The target is an FDX-ACB domain-containing protein from Paenarthrobacter, possibly just one domain of it. Its binding site spans an exposed stretch of β-sheet and the helices and loops beside it, mixing charged side chains with hydrophobic patches.

Target sequence: MPSIRRDLSIVVAEDVDAELLGDRVRTVLAGRANDLESVELLALTTCNQLPAAARHRLRIRAGQANALIRLVLRPLGRTMTDSEANQIRDDVYLALHEGPVKDLIVK

The starting design, a 90-residue minibinder: MKIFYLKNPDGSGGVLRVEYKDITLIYDLDSGLIKVESKDKKLEKKLKKILLELNEKPEKLFIKLVEKVFKDKKLVEKMYKIVRKEVEKQ

This is the structural model for those sequences.
């Protein structure tokens, strides 16, 4: 089965690594973690490294970083829709993102 | 060709991903980071070098990269509209 890839950009503590992020993602997904092949940390950009516009938009502080991560999903014995993959991405974002989250996204 | 504009759930930005002819372009609208990927590692290295040589702000850099890589006017116009809309939110 071909894998499904979804990227997300989240604010995290600057000292995170791929192993910690992977553990946290699997915890958030619980039973759905069986569909998760891997979590890849594509880039970690600290507050000081970010352009000013990005720092403002993200409300990012010293000690934090923006992490660009990739969820690699490989469902077994079924087809995963784009909608299901997007929901997994959104759930991971909402659970791991340490920046502000607007109330309009809450169910 | 596949275009993925996955907004953050709170509407605050997102990640723009374009896949075409073994090339993937990724624009992290939150950080401003642009990445290129390809199964053809010689092509990937060439594209990364072009990315480093273009001294532009991320939004303009991404549009120029899409134009140079894919040479598809409709794709460029679509990407420009998406990127411009996100810049106006800032």
């Amino acid at each position: 089965m071909p894998s499904i890839r979804r990227d997300l950009s989240i604010v995290v503590a600057e000292d995170v690594d791929a192993e910690l992020l992977g553990d946290r993602v699997r915890t958030v997904l619980a039973g759905r973690a069986n569909d998760l092949e891997s979590v890849e940390l594509l880039a970690l950009t600290t507050c000081n490294q970010l352009p000013a516009a990005a720092r403002h938009r993200l409300r990012i502080r010293a000690g934090q970083a923006n992490a660009l991560i990739r969820l690699v999903l490989r469902p077994l014995g079924r087809t995963m829709t784009d909608s299901e993959a997007n929901q997994i991405r959104d759930d991971v974002y909402l659970a791991l993102h340490e920046g502000p989250v607007k109330d309009l996204i809450v169910k | 060709m596949k275009i993925f504009y996955l907004k953050n759930p709170d509407g605050s930005g997102g990640v723009l991903r374009v896949e075409y002819k073994d090339i993937t372009l990724i624009y992290d609208l939150d950080s401003g980071l642009i990445k290129v990927e390809s199964k053809d590692k010689k092509l990937e290295k060439k594209l990364k070098k072009i990315l480093l040589e273009l001294n532009e702000k991320p939004e303009k850099l991404f549009i120029k990269l899409v134009e140079k890589v894919f040479k598809d006017k409709k794709l460029v116009e679509k990407m420009y509209k998406i990127v411009r809309k996100e810049v106006e939110k800032q």

All structures and outcomes here are computed predictions, and none has been tested experimentally. Each trial is compared with the parent sequence, meaning the best design so far.

The first trial is D28S, in the binder's third strand, where Asp28 hydrogen-bonds to target Ser9 and Asn66 and rests against Leu68. Here the mutation lowers predicted binding. Serine only grazes those three residues, probably because it is too short to bridge them. The parent is kept.

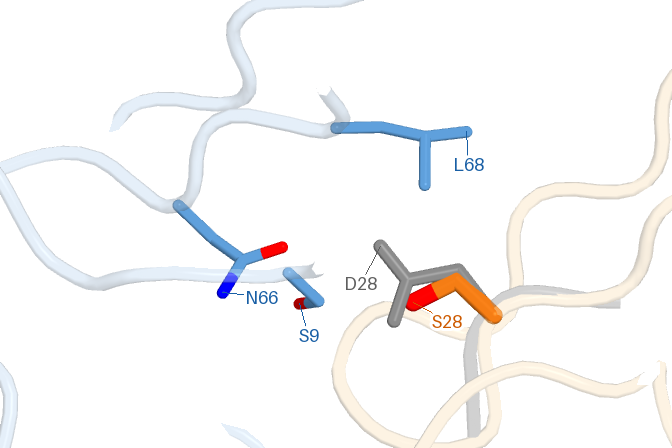
D28S beside target Ser9, Asn66 and Leu68, with the old side chain in gray, the new one in orange and target residues in blue. The close-ups each come from a single predicted structure, whose polar contacts are dashed; the text follows the consensus of the predictions, so the two can differ.

V83A shortens a valine in the binder's third helix that has no lasting contact with the target. The predicted effect is that binding gets neither stronger nor weaker. Alanine stays clear of the interface too, and the parent stands.

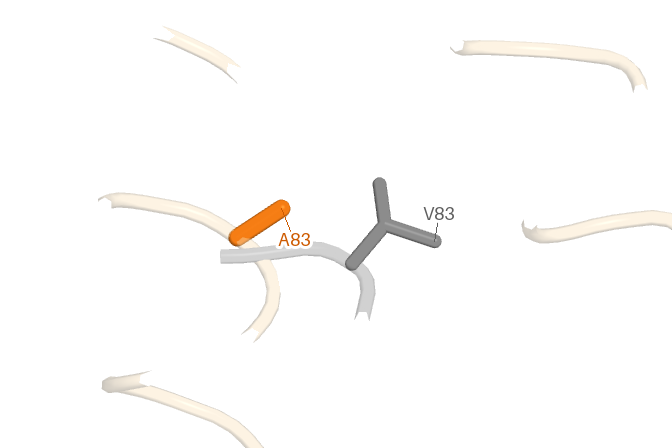
V83A, with no target residue near enough to draw.

D28M/K35L replaces the hydrogen-bonding Asp28 together with the binder's Lys35, which lies against target Leu42 from the fourth strand. Predicted affinity falls sharply. The binder can no longer be placed reliably, so there are no new contacts to read. Losing the aspartate's hydrogen bonds would fit the D28S result, but the leucine may contribute too. Both are discarded.

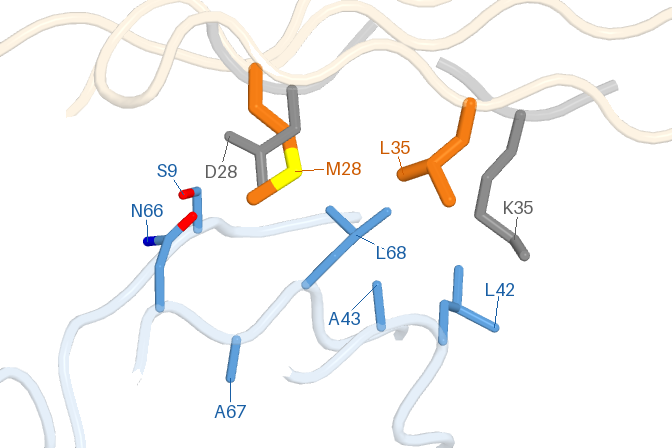
D28M/K35L with target Ser9, Leu42, Ala43, Asn66, Ala67 and Leu68.

S12V/E37L changes a binder loop serine that brushes target Tyr93 and a fourth-strand glutamate that forms a salt bridge with target Arg70. The model suggests that the pair hinders recognition of the target. Val12 settles against the target's Lys102, while Leu37 hardly reaches Arg70. The lost salt bridge is a plausible cause, though the mutations are not separated, and neither is kept.

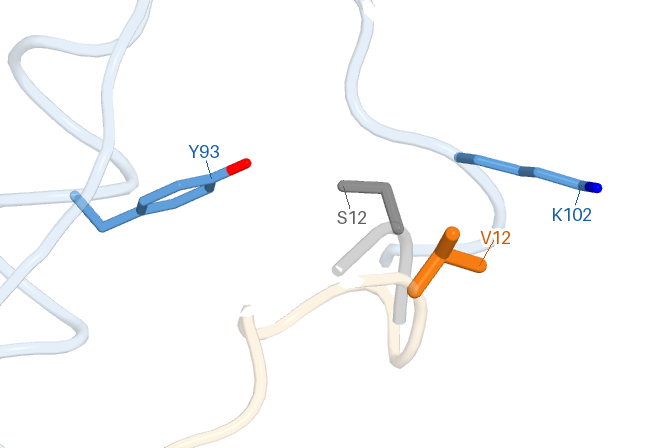
S12V with target Tyr93 and Lys102.

G32D adds a side chain at the start of the binder's fourth strand, where glycine makes no persistent target contact. Against the parent, this variant is predicted to bind tighter. Asp32 forms a salt bridge with target Arg57, which the binder already holds through the backbone of Leu29 and Asp30. A complementary charge probably secures that arginine further, outweighing a lost hydrogen bond from binder Asp30 to target Ser9. This becomes the parent sequence.

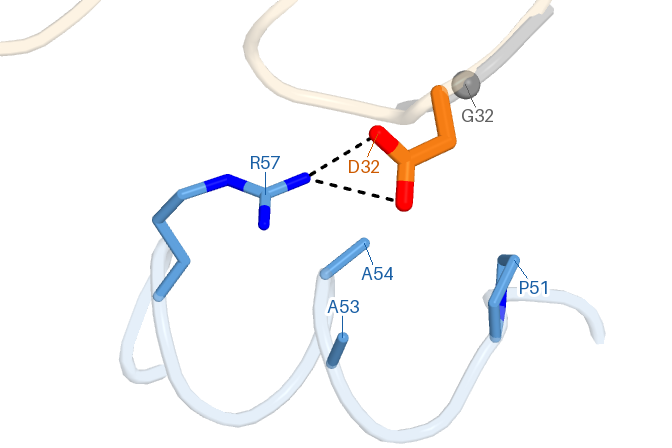
G32D with target Pro51, Ala53, Ala54 and Arg57.

D10G removes a binder loop side chain that sits against target Val101, Lys102 and Leu104 and hydrogen-bonds to the Lys102 backbone. Predicted affinity stays at about the parent's level. Glycine only skims this target loop, so the aspartate's contacts seem to add little overall. Asp10 stays.

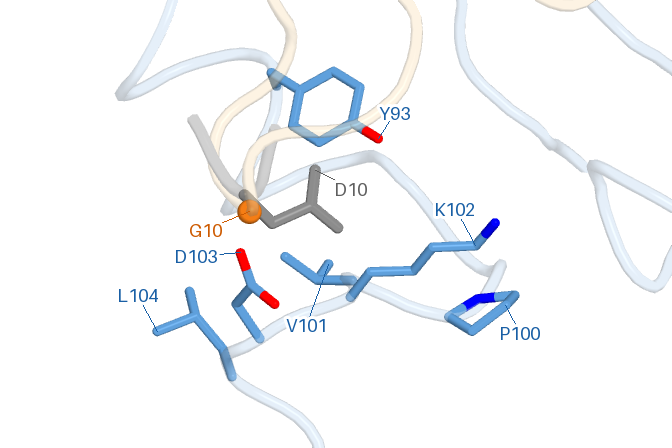
D10G with target Tyr93 and the stretch from Pro100 to Leu104.

L6D/L51A alters two binder leucines. Leu6, in the first strand, lies against target Arg6 and Arg89, with a backbone hydrogen bond to the latter, while Leu51 is in the first helix, off the interface. Here the pair raises predicted binding. Asp6 forms salt bridges with both arginines and hydrogen-bonds to the backbone of target Asp7, despite the nearby like charge. Ala51 makes no steady contact. A carboxylate between two arginines is the natural explanation, although this trial cannot assign the credit. Both mutations enter the parent sequence.

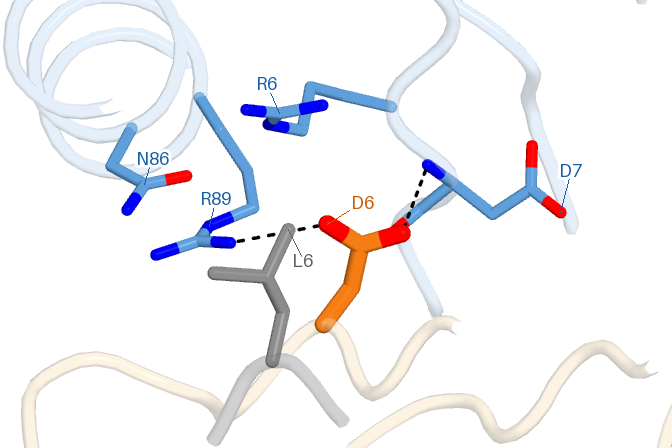
L6D with target Arg6, Asp7, Asn86 and Arg89.

Y5F removes the hydroxyl from a first-strand binder tyrosine that has only glancing contact with target Arg89. Binding is expected to be essentially unchanged. Phenylalanine makes the same marginal contact, so the hydroxyl appears dispensable. The parent is unchanged.

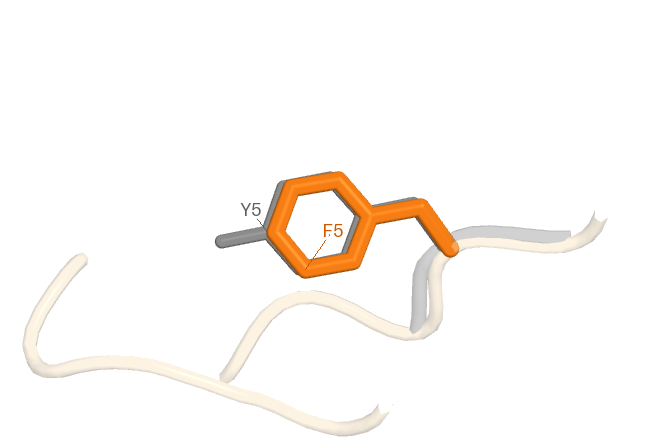
Y5F, with no target residue close enough to show.

I26L reshapes a third-strand binder residue that lightly touches target Asp7, Leu42, Leu68 and Arg70. Computed affinity is about the same. Leucine remains at the fringe of Asp7, Leu42 and Arg70, apparently exchanging one loose fit for another, and is not adopted.

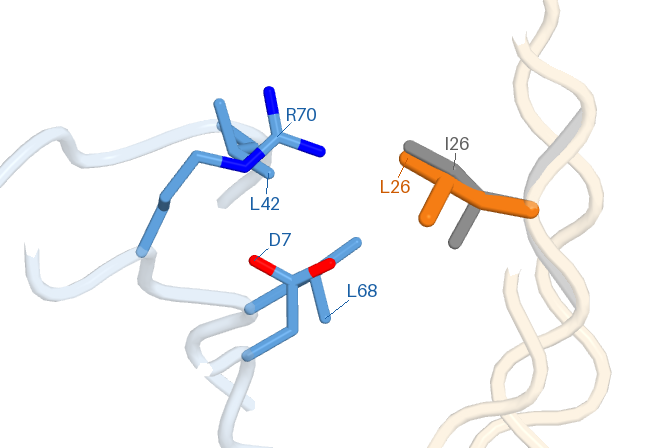
I26L with target Asp7, Leu42, Leu68 and Arg70.

K35Y puts an aromatic ring in place of the binder lysine resting on target Leu42. The model suggests little effect on recognition. Tyr35 lies against target Ala43 and Leu68 instead, so one patch of packing is probably traded for a comparable one. The parent keeps its lysine.

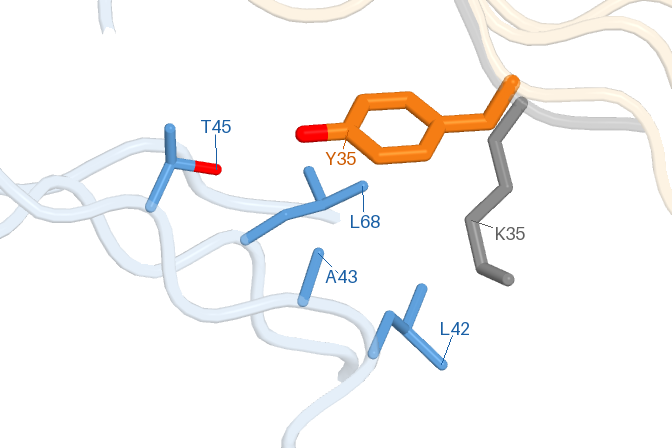
K35Y with target Leu42, Ala43, Thr45 and Leu68.

I26V/Y80E trims the binder's loosely contacting Ile26 and charges a third-helix position where tyrosine has no regular target contact. Variant and parent are predicted to bind about equally. Val26 just reaches target Asp7, Leu68 and Arg70, and Glu80 stays off the interface. Neither position seems to carry much of the interaction, and neither mutation is retained.

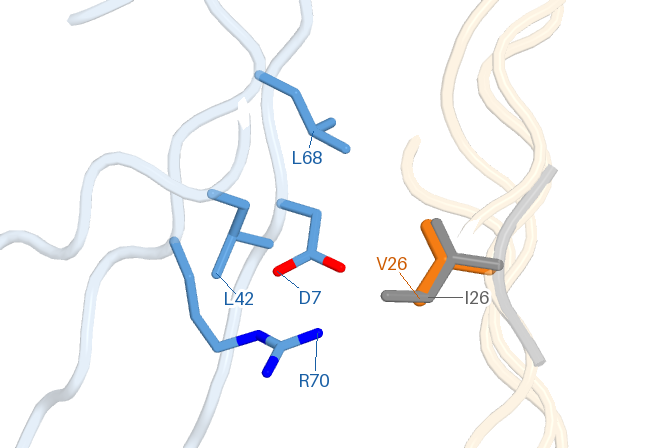
I26V with target Asp7, Leu42, Leu68 and Arg70.

D6R reverses the charge of the binder aspartate that bridges target Arg6 and Arg89. Predicted affinity drops below the parent's. The new arginine contacts target Asn86 and Arg89 and pairs with Asp90, but it gives up both original salt bridges and brings positive charge close to Arg89. This single mutation supports the inference that the spot prefers an acid, and Asp6 remains.

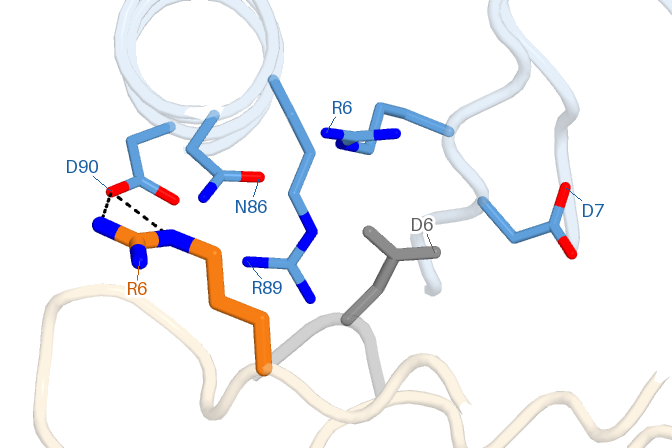
D6R with target Arg6, Asp7, Asn86, Arg89 and Asp90.

Y5A removes the whole ring of binder Tyr5, which only grazes target Arg89. Here predicted binding goes down. Alanine grazes Arg89 just as before, so the contacts do not explain the loss. Since phenylalanine is tolerated, the ring may support the binder's own fold. The tyrosine is kept.

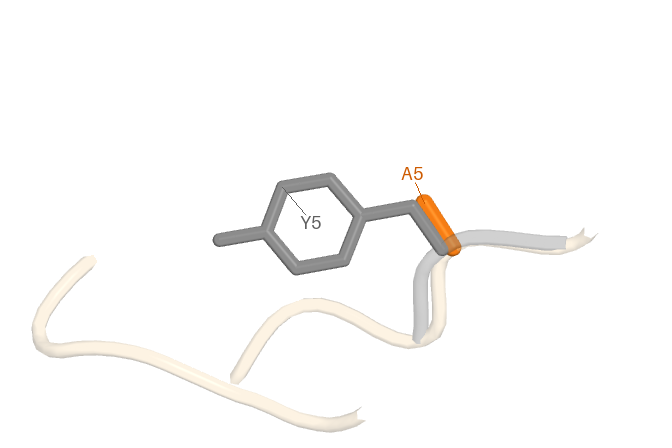
Y5A, with no target residue within drawing range.

D32L replaces the binder aspartate paired with target Arg57 by a hydrophobic residue of similar size. The predicted effect is weaker binding. Leucine packs against target Ala53 and Ala54, but the salt bridge goes, as does the backbone hydrogen bond from binder Asp30 to Arg57. With aspartate ahead of both glycine and leucine, charge seems to matter more than filling space. The parent holds.

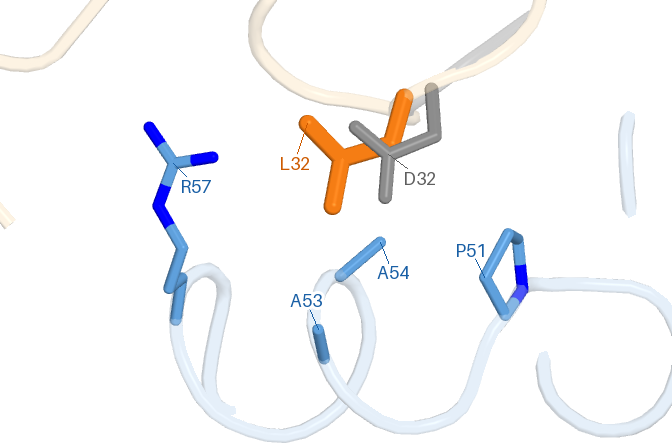
D32L with target Pro51, Ala53, Ala54 and Arg57.

D6T/L33I changes the binder's arginine-bridging Asp6 along with Leu33, a fourth-strand residue in faint contact with target Ala43 and Leu68. Predicted affinity is greatly reduced. Thr6 merely rests on target Arg89, without either salt bridge, and Ile33 brushes target Thr45. Losing the acid fits the other results at position 6, but the isoleucine may share responsibility. Both are dropped.

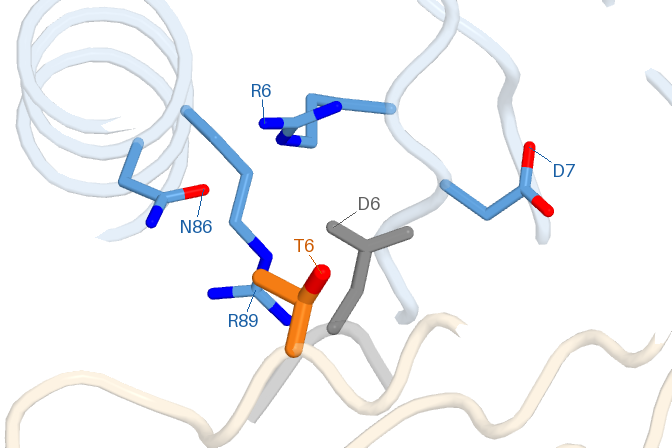
D6T with target Arg6, Asp7, Asn86 and Arg89.

N8S/E37R shortens a binder loop asparagine lying on target Tyr93 and reverses the charge of Glu37, the partner of target Arg70. The model suggests poorer recognition of the target. Ser8 still lies on Tyr93, whereas Arg37 now faces Arg70 with a like charge. Repulsion in place of a salt bridge is a reasonable inference, though position 37 is again not changed alone. The pair is set aside.

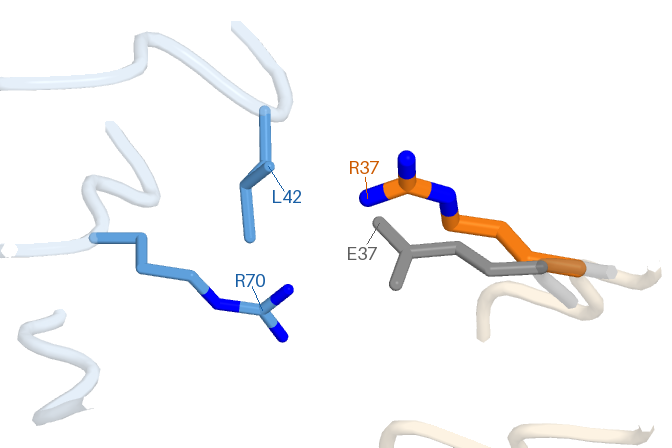
E37R with target Leu42 and Arg70.

R17Y replaces a second-strand binder arginine that pairs with target Asp7 and hydrogen-bonds to the Arg5 backbone, while sitting near the positive charges of Arg5 and Arg70. The variant is expected to bind much like the parent. Tyr17 packs against Arg5 and Asp7. Binder Asp6 loses both salt bridges, but binder residues 6 to 8 gain hydrogen bonds to target Arg89. These gains and the relief of repulsion may offset the lost ion pairs. Arg17 stays.

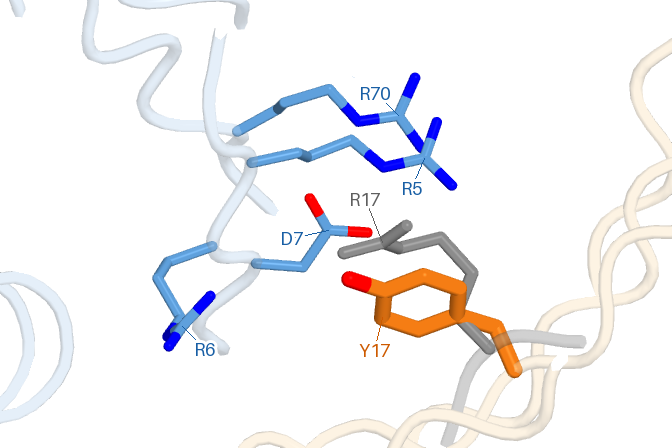
R17Y with target Arg5, Arg6, Asp7 and Arg70.

V15R/L33V changes the binder's second-strand Val15, nestled against target Asp7, Leu8, Ser9 and Leu68, and the lightly contacting Leu33. Predicted affinity is diminished relative to the parent. Arg15 hydrogen-bonds to Ser9 but loses Leu68, Val33 moves against target Thr45, and binder Asp6 loses its salt bridge to target Arg6. A long, charged residue may fit this snug spot poorly, but either mutation could be responsible, and neither is carried forward.

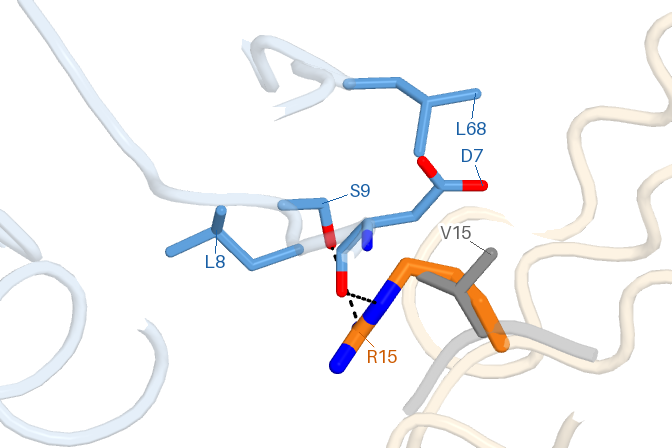
V15R with target Asp7, Leu8, Ser9 and Leu68.

The best design overall is L6D/G32D/L51A, which is predicted to bind far better than the starting design and has a confidently modelled interface.

Its sequence: MKIFYDKNPDGSGGVLRVEYKDITLIYDLDSDLIKVESKDKKLEKKLKKIALELNEKPEKLFIKLVEKVFKDKKLVEKMYKIVRKEVEKQ

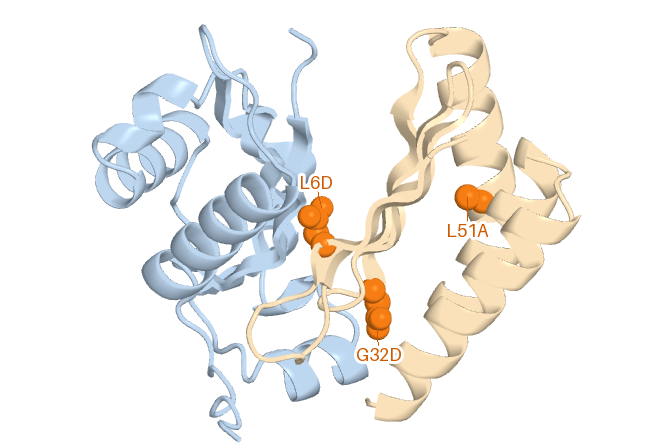
The final complex, with the target in pale blue, the binder in pale orange and side chains that differ from the start as orange spheres.

The predictions favor a binder that meets this target's arginines with acids: Asp6 between target Arg6 and Arg89, Asp32 at target Arg57 and, on less direct evidence, Glu37 at target Arg70. They also favor binder Asp28 for hydrogen bonding to target Ser9, an aromatic ring at binder position 5 and, tentatively, a compact hydrophobic residue at 15. The binder's Pro9 against target Tyr93 and Leu94, and its backbone grip on target Arg57 from residues 29 and 30, are present in both the starting and final designs but are never mutated.

Binder positions 10, 17, 26, 35, 80 and 83 tolerate the substitutions tried, with no predicted gain. The models argue against placing positive charge at binder positions 6 or 37, shortening the side chains at 5 or 28, and trading the acids that face the target's arginines for hydrophobic packing.